# Side-chain recognition between a minibinder and a VapC toxin

The target is a bacterial VapC family toxin of a type II toxin-antitoxin system.

Target sequence: MNYLIDTDVLIDWLRGKKTVLRFFQETKGVLYYSSITRKELLVGCNNISEKERILNLLRTMRIVRVDPVIALKASEFLNKYPNNPLYKSDSLIAATACVKKCFL

Starting binder: DQEIRVAVNLVRARRLFREARRGAPNARELLREALRSSKLSLYLARSYAPPEMVRRIEAFRRDLIAYASDYFRRNP

Every structure and outcome here is a computational prediction, not a laboratory measurement.

## The start of helix 1 and the face of helix 3

The p.Ile4Glu substitution greatly enhances predicted affinity for the target. In the binder's first helix, Ile4 lies against target Lys73, Phe77, Ala94, Ala95 and Cys98. Glu4 keeps Phe77 and Cys98 and forms salt bridges with target Lys73 and Lys80, while binder Asp1 releases Lys80. A carboxylate apparently suits this lysine-rimmed patch better than a hydrocarbon does. This mutant becomes the baseline.

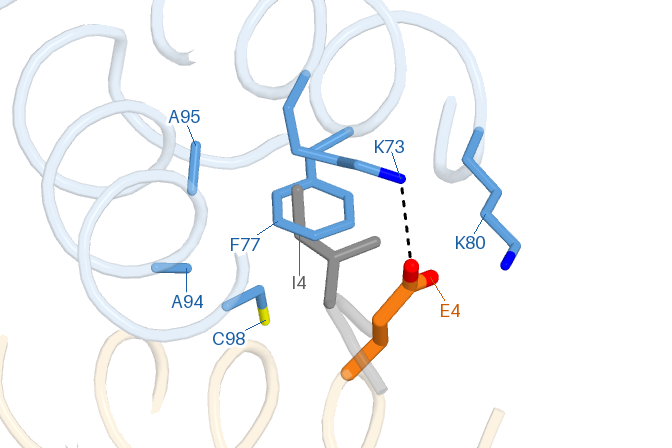
The p.Ile4Glu site, with the old side chain in gray, the new one in orange, and target residues including Lys73, Phe77 and Lys80 in blue. The close-ups each come from a single predicted structure, whose polar contacts are dashed; a bond that most other predictions lack is treated as absent in the text.

In terms of predicted binding, p.Arg56Tyr makes the binder inferior to the baseline. Arg56, in helix 3, rests on target Phe23 and hydrogen-bonds to the backbone of target Leu104. Tyrosine does neither and only grazes target Val9 and Val20, suggesting that a rigid ring cannot replace arginine's long, flexible donor.

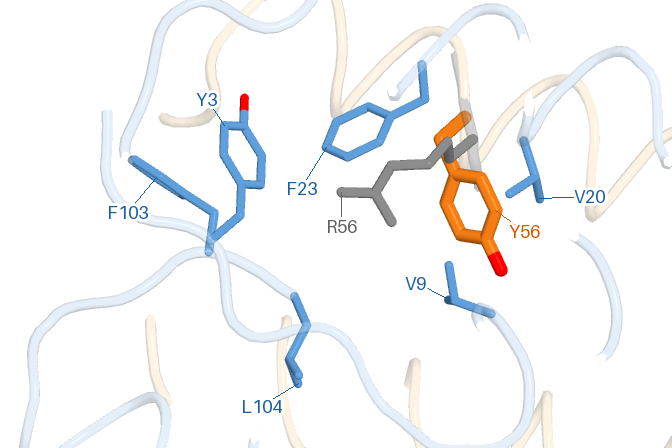
The p.Arg56Tyr site with target Val9, Val20, Phe23 and Leu104.

In the p.Ala7Ile mutant, modelled recognition of the target is intact. The larger helix 1 side chain reaches beyond target Ala94 to Ala97 and Cys98, but binder Leu10 and Val11 lose their respective contacts with target Leu104 and Ile93. Gains and losses may cancel, and alanine stays.

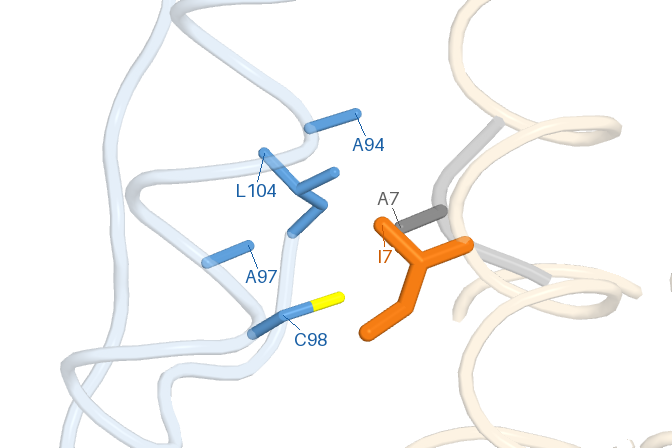
The p.Ala7Ile site with target Ala94, Ala97 and Cys98.

## The middle of helix 1 and the Phe103 patch

Given p.Glu19Asp and p.Ala49Leu, computed binding stays about level. In helix 1, Asp19 makes a hydrogen bond to target Tyr87, which Glu19 only brushes. Binder loop residue 49 hardly reaches target Phe103 as either alanine or leucine. Some helix 1 packing is lost, perhaps offsetting the new bond, and neither change is kept.

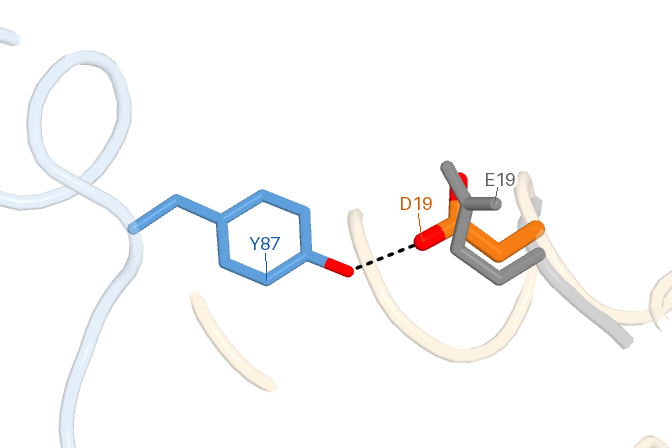
The p.Glu19Asp site with target Tyr87.

Together, p.Arg18Ile and p.Tyr48Thr reduce predicted affinity. Binder Ile18 still touches target Asp8 but cannot form arginine's salt bridge, and Thr48 in helix 2 loses tyrosine's contact with target Phe103. Either loss could be responsible.

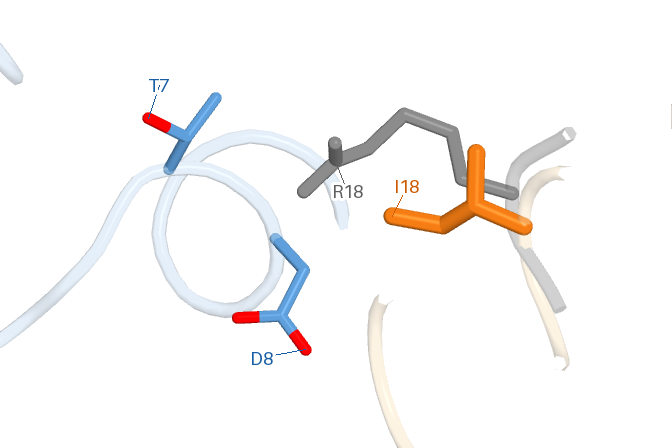
The p.Arg18Ile site with target Thr7 and Asp8.

The pair p.Arg12Asn and p.Arg18Lys is expected to make the binder far inferior to the baseline. Beforehand, binder Arg12 lies against target Asn84 and Leu86 and hydrogen-bonds to the Asn84 backbone, while Arg18 pairs with target Asp8. The mutant cannot be placed reliably on the target, so its contacts offer no explanation.

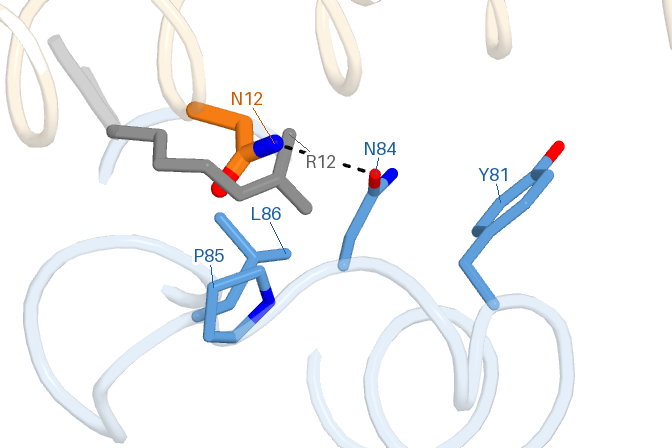
The p.Arg12Asn site with target Tyr81, Asn84, Pro85 and Leu86.

In the mutant carrying p.Leu10Lys and p.Arg62Ala, predicted recognition is poorer. Binder Lys10 preserves leucine's contact with target Leu104 and adds a hydrogen bond to its backbone, while position 62 in helix 3 has no stable partner before or after. Binder Arg15 loses a salt bridge to target Glu40, but the local contacts do not explain the decline.

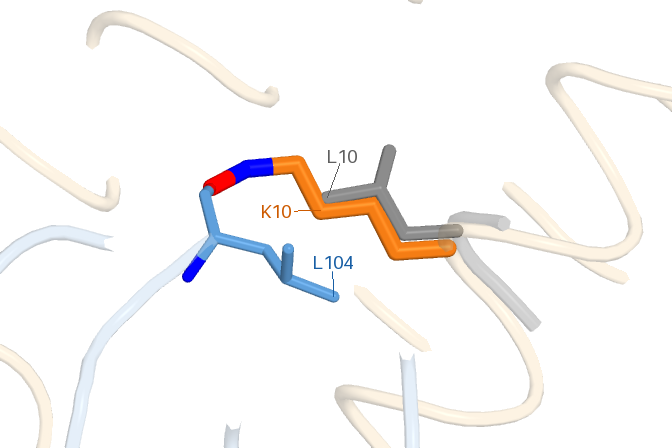
The p.Leu10Lys site with target Leu104.

With p.Met53Leu, modelled binding drops sharply. Met53 in helix 3 touches both target Phe103 and Leu104, whereas leucine reaches only Phe103. One possibility is that a branched side chain fits poorly where flexible methionine can adapt.

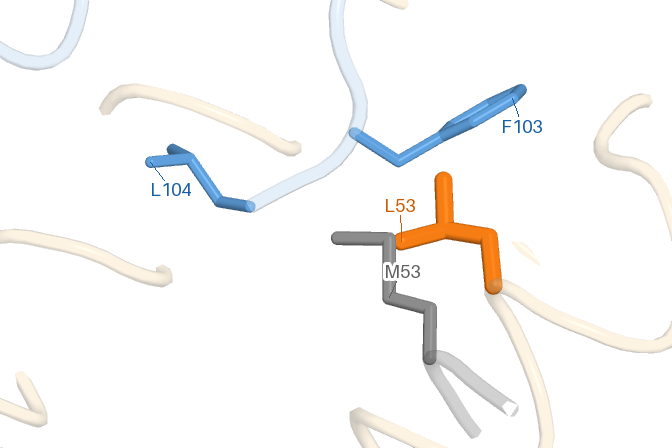
The p.Met53Leu site with target Phe103 and Leu104.

The p.Tyr48Phe and p.Phe60Asp substitutions greatly reduce predicted affinity. Binder residue 48 again loses target Phe103. Residue 60 in helix 3 makes no lasting target contact in either form, but exchanging its ring for a charge may disturb the binder's own packing. The two effects cannot be separated.

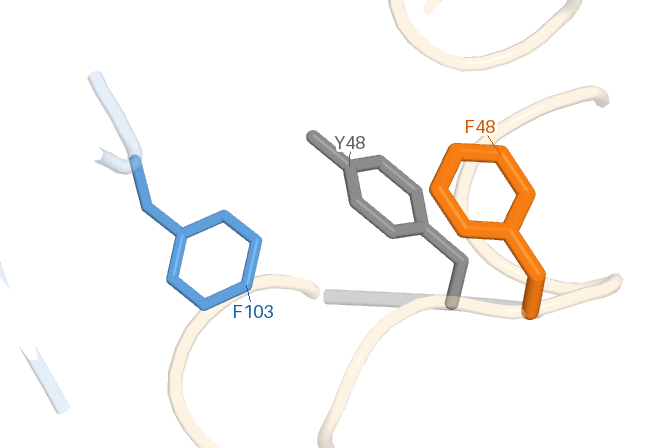
The p.Tyr48Phe site with target Phe103.

For computed binding, p.Arg12Ile leaves the binder inferior to the baseline. Isoleucine settles against target Pro85 and Leu86 but forfeits the hydrogen bond to the Asn84 backbone. Nearby, binder Arg15 loses its links to target Glu40 and Ser89. Nonpolar contact seems a poor exchange for this polar network.

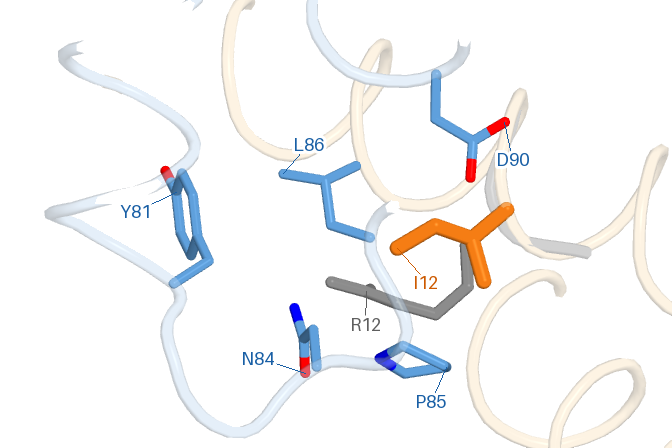
The p.Arg12Ile site with target Asn84, Pro85 and Leu86.

In the p.Arg14His mutant, predicted recognition is much poorer. Binder Arg14 lies along target Asp6 and Asp8, forming a salt bridge with Asp6. Histidine, shorter and mostly uncharged, scarcely reaches either, so this acidic patch probably needs both length and positive charge.

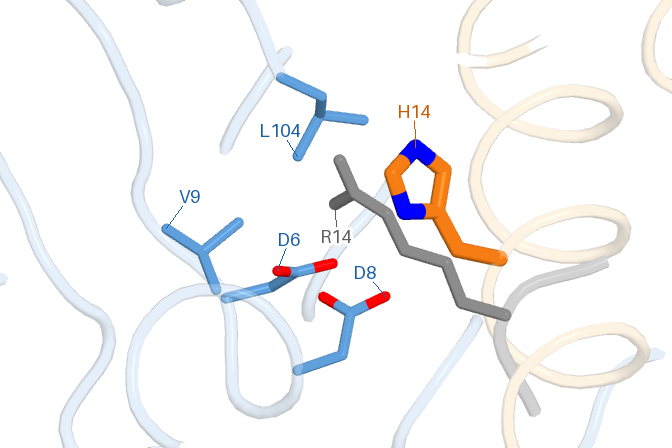
The p.Arg14His site with target Asp6 and Asp8.

Given p.Met53Ser, predicted binding rises. Serine keeps target Phe103 and gives up Leu104, and binder Ala49 now meets Phe103 too. Leucine also gives up Leu104, so that contact alone cannot decide the outcome. A small residue may instead let the adjoining loop close around the target's ring. Ser53 joins Glu4 in the baseline.

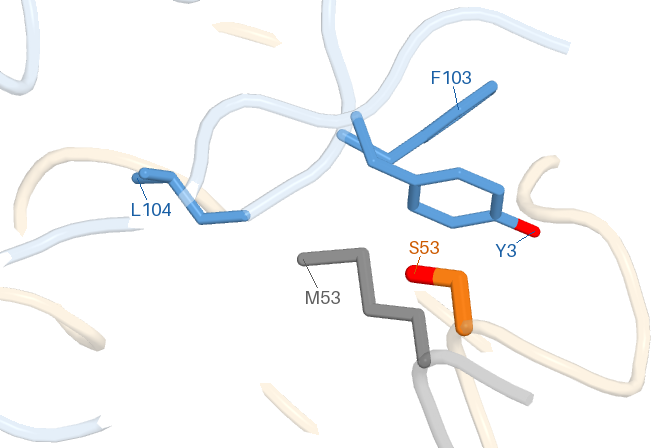
The p.Met53Ser site with target Tyr3, Phe103 and Leu104.

The p.Ser53Glu substitution strongly reduces modelled affinity. Glutamate still touches target Phe103, but binder Tyr48 loses that ring, Leu10 leaves target Leu104, and Glu3 loses its salt bridge to target Lys101. Added bulk and charge beside a hydrophobic patch plausibly unsettle the wider interface.

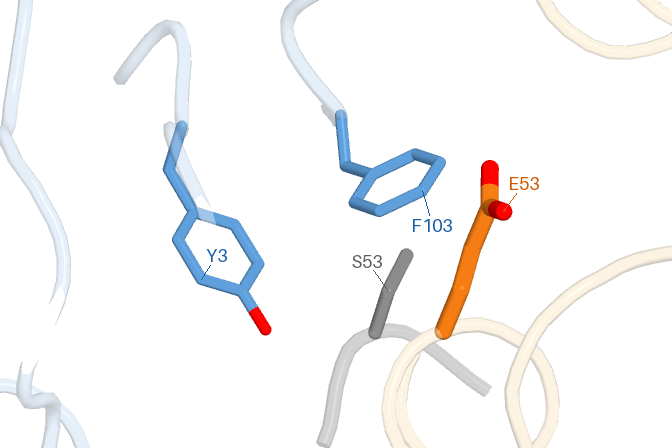
The p.Ser53Glu site with target Tyr3 and Phe103.

## Along helices 1 and 2

In terms of expected binding, p.Arg5Leu puts the binder on par with the baseline. Arg5 in helix 1 has no persistent target partner, while leucine leans on target Tyr81. That contact seems to add little by itself, and the baseline is unchanged.

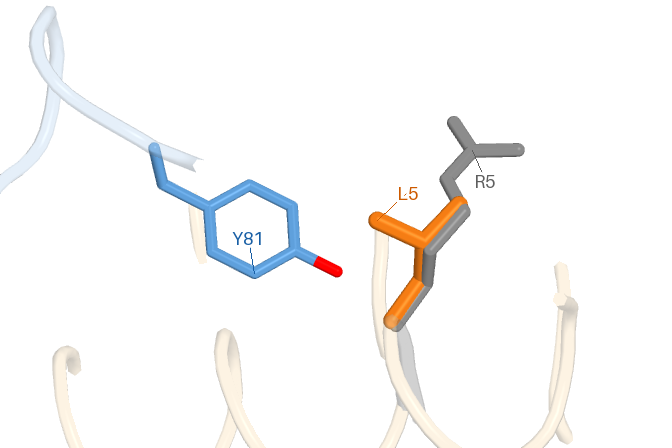
The p.Arg5Leu site with target Tyr81.

In the mutant combining p.Glu4Leu and p.Arg18Lys, computed recognition is far poorer. Binder Leu4 recovers the packing of the original isoleucine but loses the salt bridges to target Lys73 and Lys80, whereas Lys18 retains the bridge to target Asp8. The earlier comparison of isoleucine with glutamate points to position 4, although Lys18 is never tested alone and may contribute.

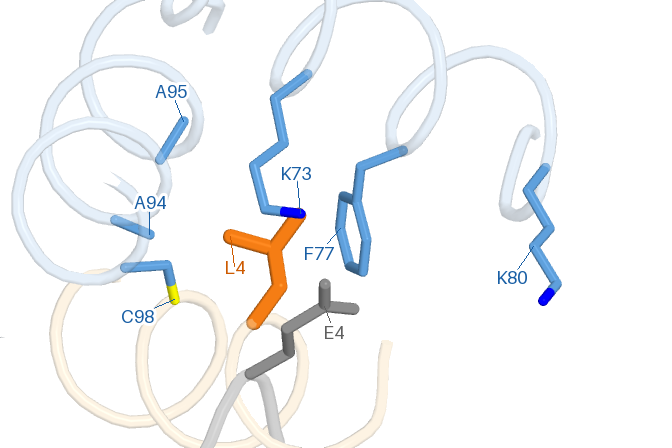
The p.Glu4Leu site with target Lys73, Phe77, Lys80 and Cys98.

With p.Leu40Gln, predicted binding stays about level. Neither side chain at this helix 2 position engages the target consistently, which probably explains the indifference. Leucine is retained.

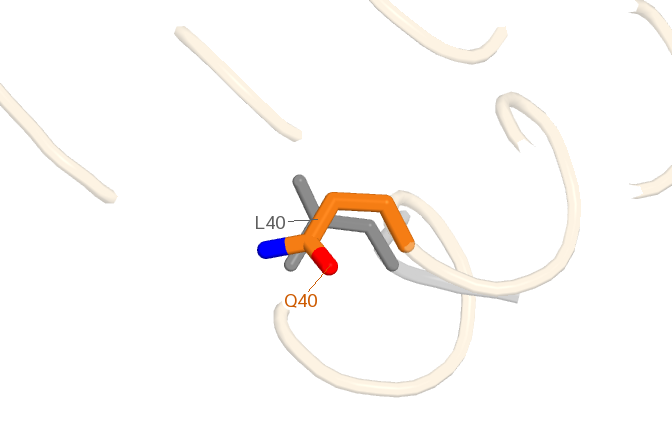
The p.Leu40Gln site, with no target residue near enough to be drawn.

## The target's aspartates and the binder's loop

The p.Arg5Leu and p.Phe17Arg substitutions together enhance predicted affinity. Binder Leu5 again meets target Tyr81. Further along helix 1, Arg17 forms salt bridges with target Asp8 and Asp12, where phenylalanine has no stable contact. Because p.Arg5Leu alone is neutral, the new charge pairing is the likelier source of the gain. Both substitutions enter the baseline.

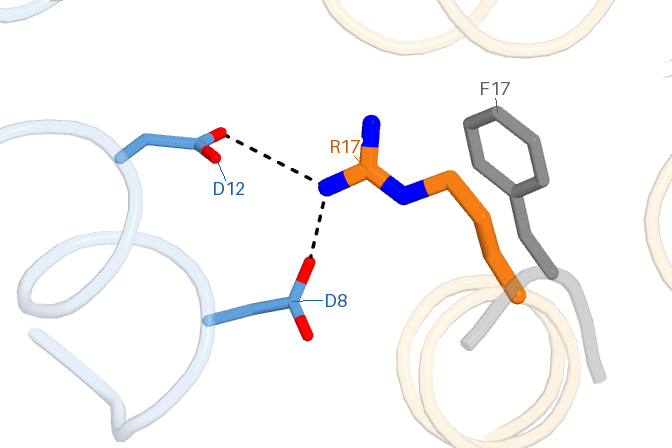
The p.Phe17Arg site with target Asp8 and Asp12.

In modelled binding, p.Arg17Asp makes the binder inferior to this baseline. The bridges to target Asp8 and Asp12 vanish, and binder Arg14 and Arg18 lose some packing. Aspartate finds no partner and is presumably repelled by the acidic surface, so arginine stays.

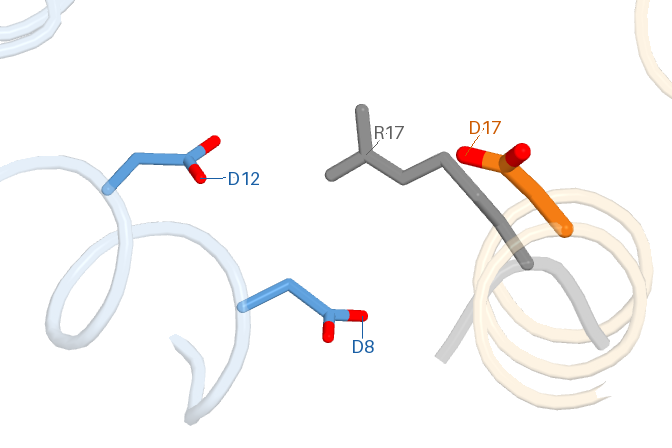
The p.Arg17Asp site with target Asp8 and Asp12.

In the mutant with p.Glu19Ile and p.Pro50Val, predicted recognition is much poorer. Binder Ile19 gains firmer contact with target Tyr87, while Val50 keeps target Phe103 but loses proline's contact with Met1. Binder Glu3 also loses its bridge to target Lys101, and Arg12 its bond to the target's Asn84 backbone. Proline may hold the loop in shape, but neither substitution is tested alone.

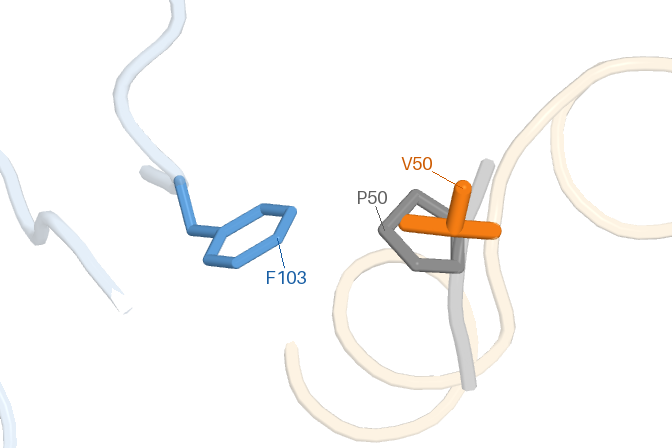
The p.Pro50Val site with target Phe103, the old binder overlaid on the new pose.

## The interface as a whole

The best design carries p.Ile4Glu, p.Arg5Leu, p.Phe17Arg and p.Met53Ser. It is predicted to bind far better than the starting binder, and its interface is modelled with confidence.

Final binder: DQEELVAVNLVRARRLRREARRGAPNARELLREALRSSKLSLYLARSYAPPESVRRIEAFRRDLIAYASDYFRRNP

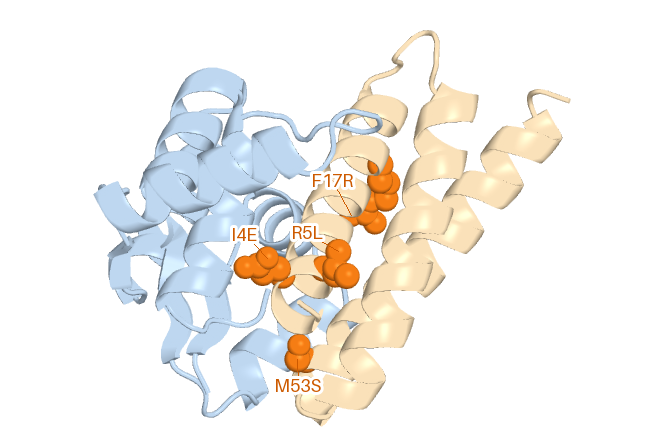
The final complex, with the target in pale blue, the binder in pale orange, and side chains that differ from the start as orange spheres.

The predictions favor a first helix whose charges complement the target's. Binder position 4 prefers glutamate, facing target Lys73 and Lys80. Positions 14 and 17 prefer arginine, as 18 probably does, facing target Asp6, Asp8 and Asp12. Binder Arg12 supplies a hydrogen bond to the backbone of target Asn84. Binder Arg15 pairs with target Glu40 and Asp90, and binder Val8 and Val11 provide nonpolar packing, although these three are never varied.

Around target Phe103 and Leu104, the predictions favor a small, uncharged serine at binder position 53 and arginine at 56. Binder Tyr48, Pro50 and Phe60 also seem worth preserving, on the evidence of paired substitutions only.

The changes to avoid are a hydrocarbon at binder position 4, an acid at 17, leucine or glutamate at 53, and replacement of the arginines at 12, 14 and 56. Extra hydrophobic contact alone, as at positions 5 and 7, brings no clear predicted gain.